# Mutating a nanobody against a Deinococcus PqqD family protein

The target is a PqqD family protein from Deinococcus: MWEAHPEVLVTDLGDELVLMHTGSSQMFQLNGSGRVVWQALPATTRQIASTLTGAFEVEDSQAERDADTLLADLEAKNLIQRR

The starting nanobody, numbered sequentially: EVQLVESGGGLVQPGGSLRLSCAASGRTSSIDIMAWYRQAPGKGRELVAGILRGGNTFYADSVKGRFTISRDNAKNTLYLQMNSLRPEDTAVYYCAAGKNILFSGPLFYRVEFPYWGQGTLVTVSS

Modelled complex:
């Protein structure tokens, strides 16, 4: 189960998000599909994969690989953590 | 390259208003985001407000409702309207222009700010 890191401040712009990690001062911008994925948190990897198939026209196996890669990238930047 | 020049700073009493301007020149078509940052004496530089290429704006909590960021694309100029100023708003204000760097697939971008102005001082004091 993944959740948003508590040090992340979120600005919801309606069709995009801006994230600010207060500890690192890094800023991130998410497009509309990225916003939908972020708002699915807290979520399991499979739930994120299902969100990706809803946002993109991709096969389930590709969505699972994309979810694994995405979650690893987000964890590496301290944007998410395991619950 | 992009050049940024701020103007409009000055001394103002608490409760007053100022409008900052940032004139942009050069290869501005490559810019994904423009922002105002500020740095108070003895503190780190902090985000004040930003405006995305598509026009969406966002604000630090400390200025929300008091400051308004806007842009005139015909003049390549960024503005910060600052109302209801407080002594804690005293800082050097910097205009910054940023680019989105792909971070994780097509969904997430890390924002980098390679271009900065020289700063304009705002002092809020009795």
């Amino acid at each position: 189960m993944w959740e948003a890191h508590p040090e992340v401040l979120v600005t919801d712009l309606g069709d995009e998000l801006v994230l600010m990690h207060t500890g690192s001062s890094q800023m991130f911008q998410l497009n509309g599909s990225g916003r939908v994925v972020w708002q699915a948190l807290p979520a399991t990897t499979r739930q994120i994969a299902s969100t990706l198939t809803g946002a993109f026209e991709v096969e389930d196996s590709q969505a699972e690989r994309d979810a694994d890669t995405l979650l690893a990238d987000l964890e590496a930047k301290n944007l998410i953590q395991r619950r | 390259e992009v050049q940024l020049v701020e103007s409009g700073g000055g001394l103002v009493q608490p409760g007053g208003s100022l409008r900052l301007s940032c004139a942009a020149s050069g290869r501005t078509s490559s810019i994904d985001i423009m922002a105002w940052y500020r740095q108070a004496p003895g503190k780190g530089r902090e985000l004040v407000a930003g405006i995305l290429r598509g026009g969406n704006t966002f604000y630090a909590d400390s200025v929300k409702g008091r400051f308004t960021i806007s842009r005139d694309n015909a003049k390549n100029t960024l503005y910060l309207q600052m109302n209801s100023l407080r002594p804690e708003d005293t800082a050097v204000y910097y205009c910054a222009a940023g680019k989105n760097i792909l971070f994780s697939g097509p969904l997430f971008y890390r924002v980098e700010f390679p271009y900065w102005g020289q700063g304009t001082l705002v002092t809020v004091s009795s």

Every structure and binding outcome here is predicted rather than measured.

## Trial 1: L107G

Problem: Does L107G, in CDR3, weaken or strengthen binding?

Solution: It greatly strengthens predicted binding and becomes the baseline. Glycine gives up leucine's packing against target Ser33, Gly34 and Phe56 but keeps the backbone hydrogen bond with Asn31. Binder Pro106 trades its bond to target Asn31 for a backbone bond with Gly34, suggesting that removing bulk lets the loop settle against this helix.

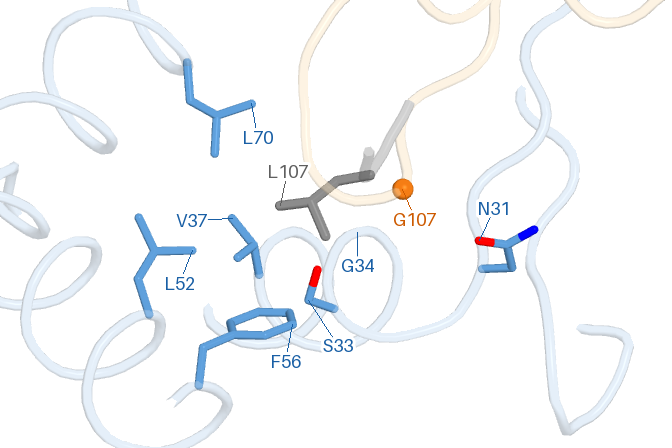
L107G near target Asn31, Ser33 and Gly34, with the old side chain gray, the new residue orange and the target blue. Dashes in these pictures mark polar contacts in a single prediction; the text goes by what most predictions agree on, which may be fewer bonds.

## Trial 2: L52N/F103H/G105I

Problem: Is L52N/F103H/G105I, spanning CDR2 and CDR3, stronger, weaker or unchanged?

Solution: Much weaker, by prediction, with no reliable pose. Polar residues replace binder Leu52, which touched target Leu13, Glu16 and Gln29, and binder Phe103, which lay against target Phe28 and the Asp73 helix. Isoleucine adds bulk near target Leu70. Any of these could be responsible.

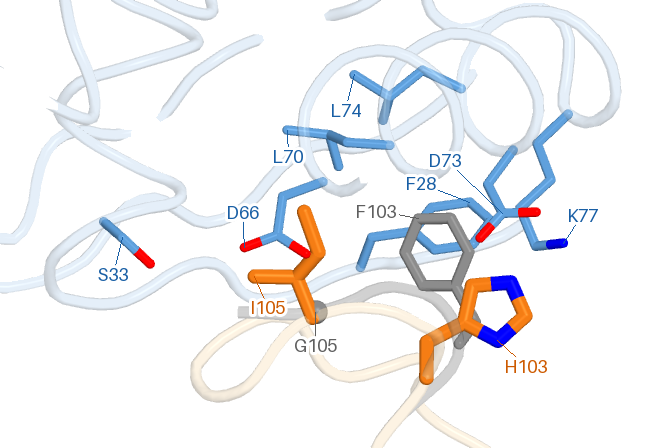
F103H and G105I near target Phe28, Leu70 and Asp73.

## Trial 3: F108I

Problem: Does F108I, in CDR3, make a weaker binder?

Solution: No, predicted binding is equivalent, and the baseline stays. Isoleucine loses target Val37 but still reaches Leu30, Gly34, Leu70 and Leu74. This hydrophobic patch apparently does not require an aromatic ring.

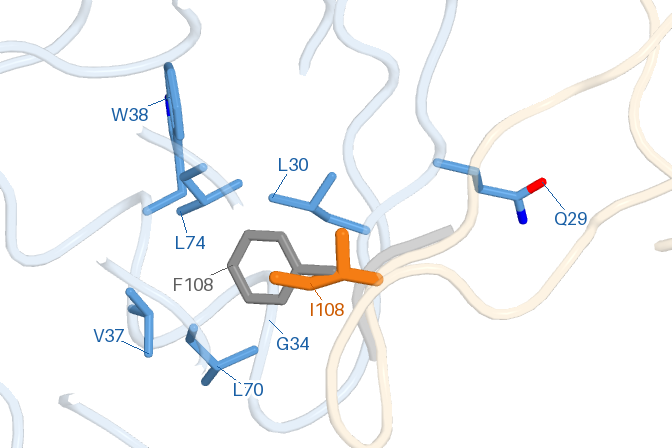
F108I among target Leu30, Val37, Leu70 and Leu74.

## Trial 4: Y109M

Problem: Does the CDR3 mutation Y109M loosen or tighten binding?

Solution: It sharply loosens predicted binding. Tyrosine rested on target Gln29 and paired with its backbone, while the methionine variant cannot be placed confidently. A flexible side chain may support that pairing less well than a ring.

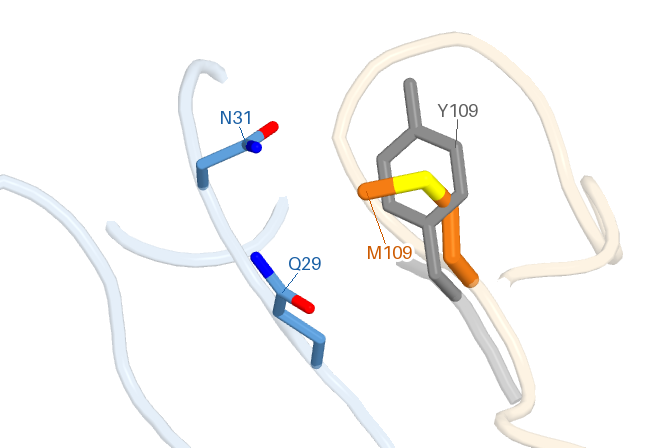
Y109M beside target Gln29 and Asn31.

## Trial 5: P106S

Problem: Where does P106S, in CDR3, belong: stronger, weaker or no change?

Solution: Far weaker, as modelled. Serine hydrogen-bonds to target Ser33, but proline's packing on target Ser33, Leu52 and Phe56 disappears, along with its bond to Gly34. Binder Asn56 and Ser104 also lose hydrogen bonds, so the disturbance seems to spread.

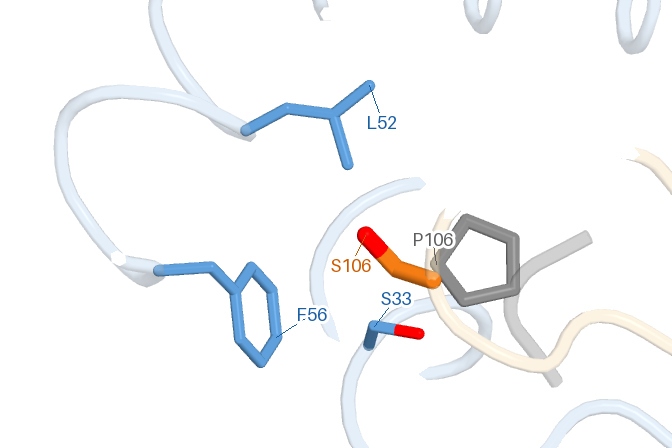
P106S near target Ser33, Leu52 and Phe56.

## Trial 6: L52F

Problem: Would L52F, in the binder's CDR2, weaken binding?

Solution: Yes, predicted binding falls steeply. Phenylalanine keeps target Leu13 and Gln29 and exchanges Glu16 for Val18. That modest swap does not explain the loss.

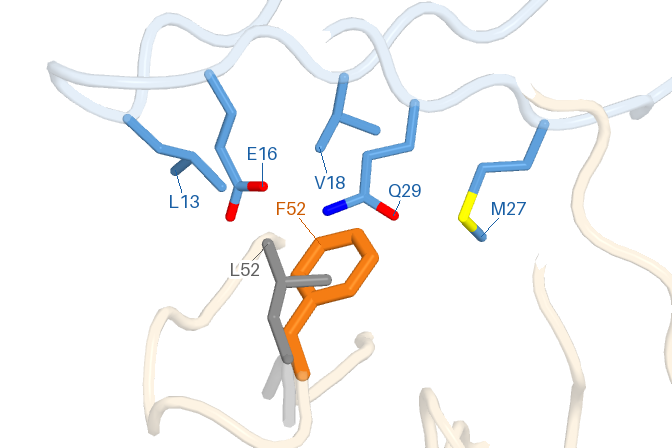
L52F beside target Leu13, Glu16, Val18 and Gln29.

## Trial 7: N100L/F108I/V111I

Problem: Does N100L/F108I/V111I, all in CDR3, weaken or strengthen binding?

Solution: It strengthens predicted binding, and all three mutations join the baseline. Binder Leu100 touches target Gln29 without asparagine's hydrogen bond. Binder Ile111 keeps valine's contacts with target Met27 and Phe28 and adds Gln29. Meanwhile, binder Ile108 covers less of its patch, and binder Leu52 loses its contacts. F108I alone was neutral, so hydrophobic packing around Gln29 may help, but no mutation can take sole credit.

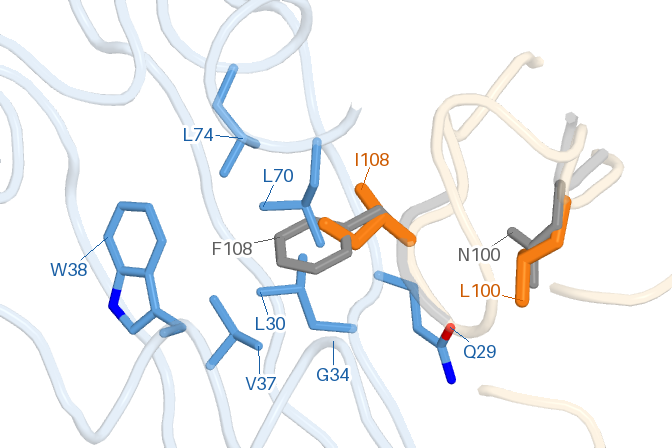
F108I and N100L near target Gln29, Leu30 and Leu70.

## Trial 8: P106D

Problem: Is the CDR3 variant P106D stronger, weaker or the same?

Solution: About the same in prediction, so proline stays. Aspartate replaces packing on target Ser33 with a hydrogen bond. Proline makes fewer contacts in this baseline than when serine was tried, perhaps leaving less to lose.

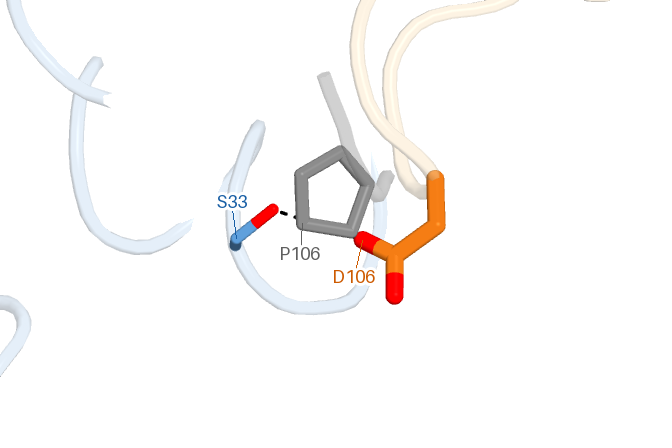
P106D beside target Ser33.

## Trial 9: I111T

Problem: Does I111T, in CDR3, give a weaker binder?

Solution: Yes, it is predicted to be far weaker, with no dependable pose. Isoleucine lay along target Met27, Phe28 and Gln29. Threonine is branched like isoleucine and valine, but its hydroxyl probably suits this largely nonpolar stretch of strand poorly.

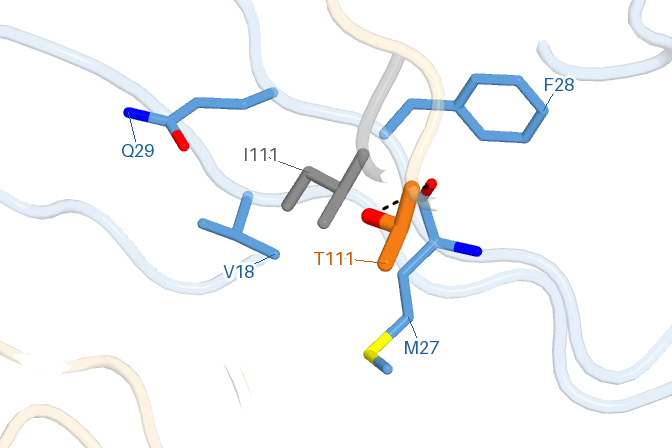
I111T near target Met27, Phe28 and Gln29.

## Trial 10: R110K

Problem: Does R110K, in CDR3, hurt or help binding?

Solution: Neither; predicted binding is steady, and arginine stays. Both side chains rest on target Phe28. Lysine puts its positive charge near target Lys77 at no evident cost.

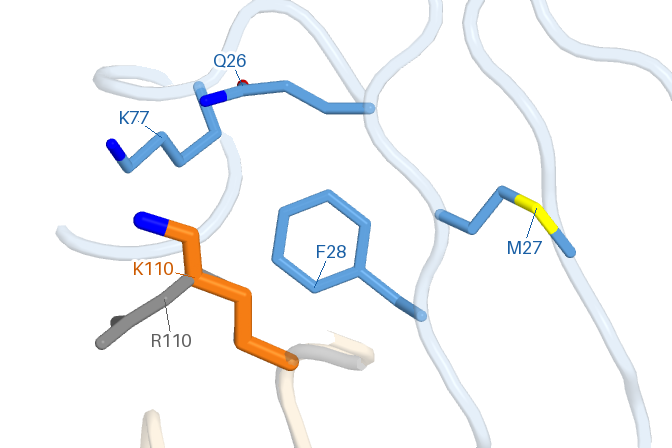
R110K near target Phe28 and Lys77.

## Trial 11: T57Y

Problem: Which describes T57Y, in CDR2: stronger, weaker or no change?

Solution: No real change is predicted, so the baseline holds. Both residues only graze target Leu13, which probably leaves the larger ring little to do.

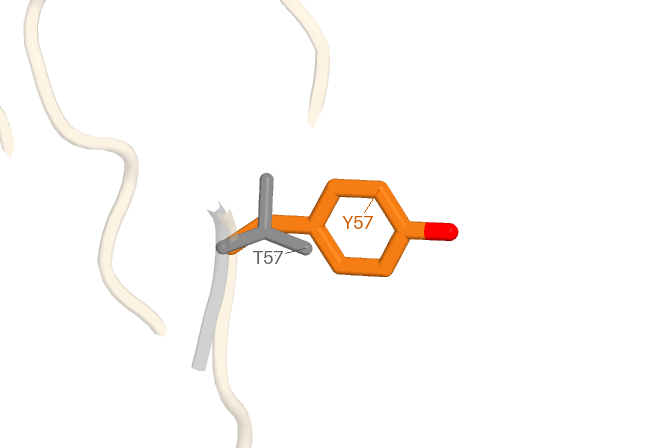
T57Y, with no target residue close enough to draw.

## Trial 12: F103L

Problem: Might F103L, in CDR3, weaken the binder?

Solution: No, it is predicted to be stronger and becomes the baseline. Leucine releases target Phe28 while keeping Asp73 and Lys77. Binder Ser104 and Gly105 gain backbone hydrogen bonds to target Asp73, so the smaller side chain may let the loop align with that carboxylate.

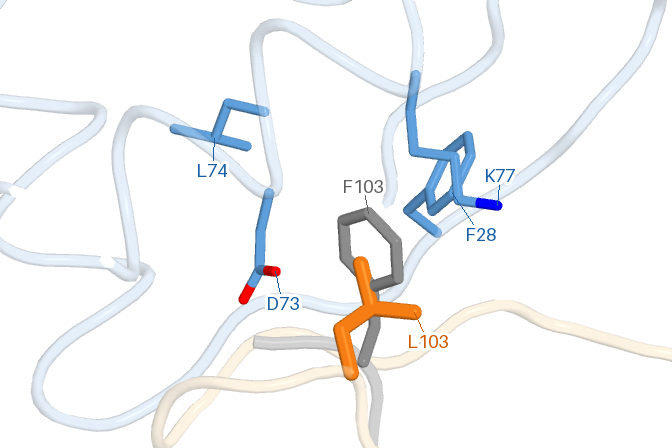
F103L near target Phe28, Asp73 and Lys77.

## Trial 13: N56V/F58Y/Y109L

Problem: Does N56V/F58Y/Y109L, across CDR2 and CDR3, weaken or strengthen binding?

Solution: It greatly weakens predicted binding, leaving the pose uncertain. Valine cannot make asparagine's side-chain hydrogen bond to target Glu16. Tyrosine adds a hydroxyl to a ring that met target Thr11, Val18 and Met27, and leucine removes the ring beside Gln29. These effects cannot be separated.

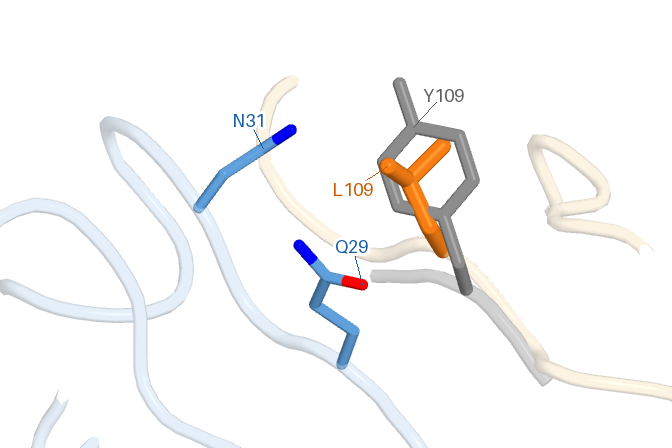
Y109L beside target Gln29 and Asn31.

## Trial 14: T57V

Problem: Does T57V, in CDR2, count as stronger, weaker or unchanged?

Solution: Essentially unchanged, as computed, and threonine stays. Valine also just brushes target Leu13, consistent with a peripheral position.

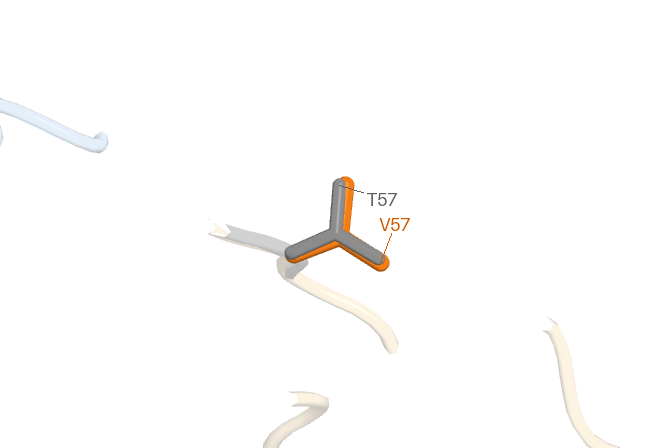
T57V, with no target residue near enough to show.

## Trial 15: Y109H

Problem: Is the binder weaker with Y109H in CDR3?

Solution: No, it is predicted to be equivalent, and tyrosine remains. Histidine preserves the backbone pairing with target Gln29 and replaces packing with another hydrogen bond. Set beside methionine's result, this suggests that a flat ring matters here.

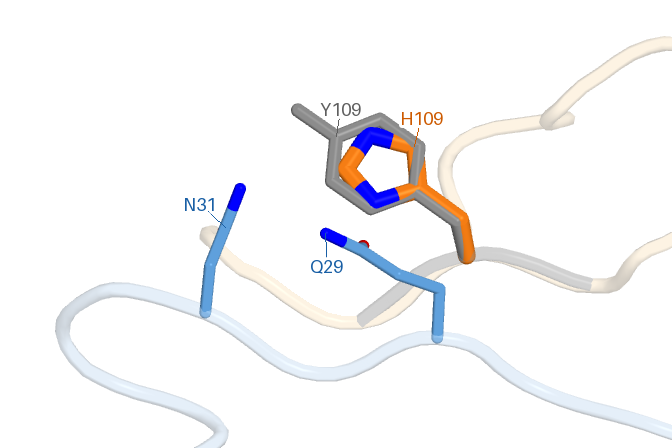
Y109H beside target Gln29 and Asn31.

## Trial 16: S104Y/G107Y/Y109I

Problem: Does S104Y/G107Y/Y109I, within CDR3, lower or raise affinity?

Solution: It lowers predicted affinity drastically, and no trustworthy pose emerges. Bulky tyrosines replace the small residues bonded to target Asp73 and Asn31, while the ring against Gln29 goes. Crowding is plausible, though no single cause is isolated.

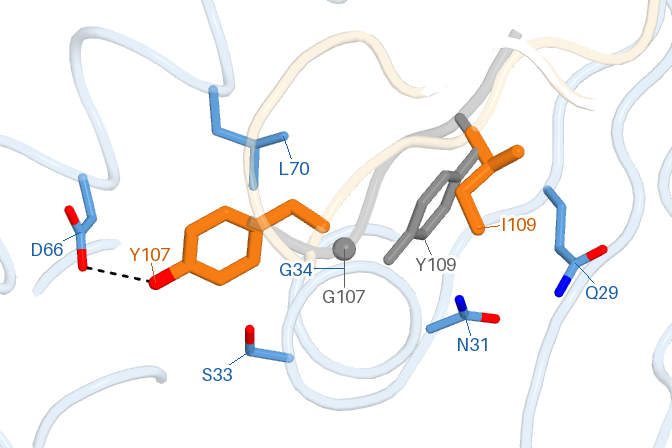
G107Y and Y109I near target Gln29, Asn31 and Gly34.

## Trial 17: N56R/F58M/L103H

Problem: Is N56R/F58M/L103H, in CDR2 and CDR3, stronger, weaker or no different?

Solution: Much weaker in prediction, and the pose shifts. Arginine leaves target Leu13 and Glu16 for Thr11 and Asp12, methionine trades Thr11 for Met20, and histidine loses leucine's hold on the helix. Binder Ser104 and Gly105 lose their bonds to target Asp73, and new bonds to target Ser25 apparently cannot compensate.

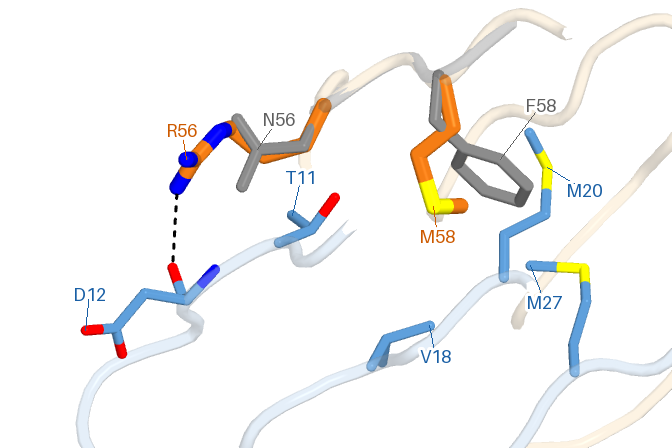
F58M and N56R near target Thr11, Asp12 and Met20, with the old binder laid onto the new pose.

## Trial 18: F58H/S104Q/I108P

Problem: Would F58H/S104Q/I108P, spanning CDR2 and CDR3, weaken binding?

Solution: Yes, predicted binding is far weaker, with no convincing pose. Histidine brings polarity toward target Val18 and Met27, glutamine lengthens the side chain that bonded to Asp73, and proline constrains the backbone beside Leu30. Each could contribute.

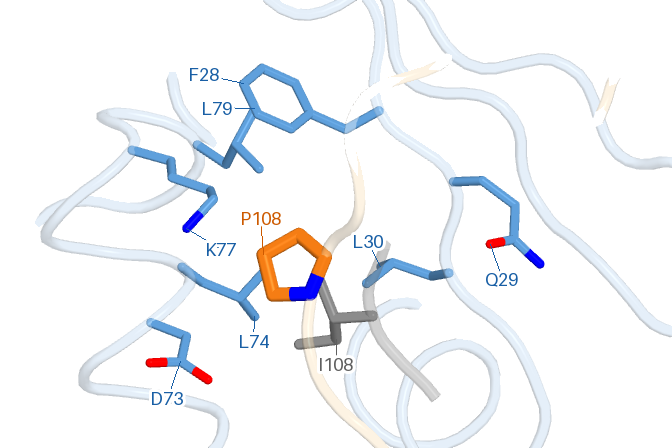
I108P near target Phe28, Leu30 and Leu74.

## What this target wants

The best design carries N100L/F103L/L107G/F108I/V111I and is predicted to bind far better than the start, with a confidently modelled interface: EVQLVESGGGLVQPGGSLRLSCAASGRTSSIDIMAWYRQAPGKGRELVAGILRGGNTFYADSVKGRFTISRDNAKNTLYLQMNSLRPEDTAVYYCAAGKLILLSGPGIYRIEFPYWGQGTLVTVSS

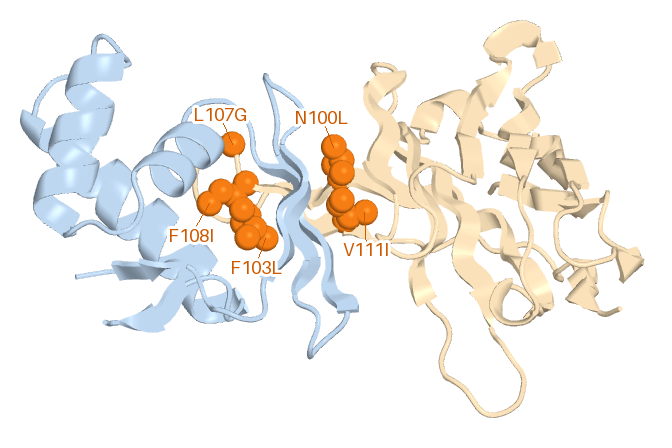
The final complex, with the target pale blue, the binder pale orange and the mutated side chains as orange spheres.

The predictions favor a CDR3 whose backbone pairs with target Asn31, Gln29 and Met27 through binder positions 107, 109 and 111. They prefer glycine at 107, tyrosine or histidine at 109, and a hydrophobic side chain at 111, with binder Leu100 also lying against Gln29.

Toward the target's helices, they favor leucine at binder position 103, with Ser104 and Gly105 bonding to target Asp73. Either isoleucine or phenylalanine serves at binder position 108, and arginine or lysine at 110. Outside CDR3, binder Leu47 and Phe58 cover the target's strands and binder Asn56 bonds to target Glu16, while position 57 tolerates change.

On the binder, the predictions argue against phenylalanine at 52, serine at 106, methionine at 109 and threonine at 111. They also suggest caution about adding bulk at 104, 105 or 107, where small residues appear to let the backbone reach the target.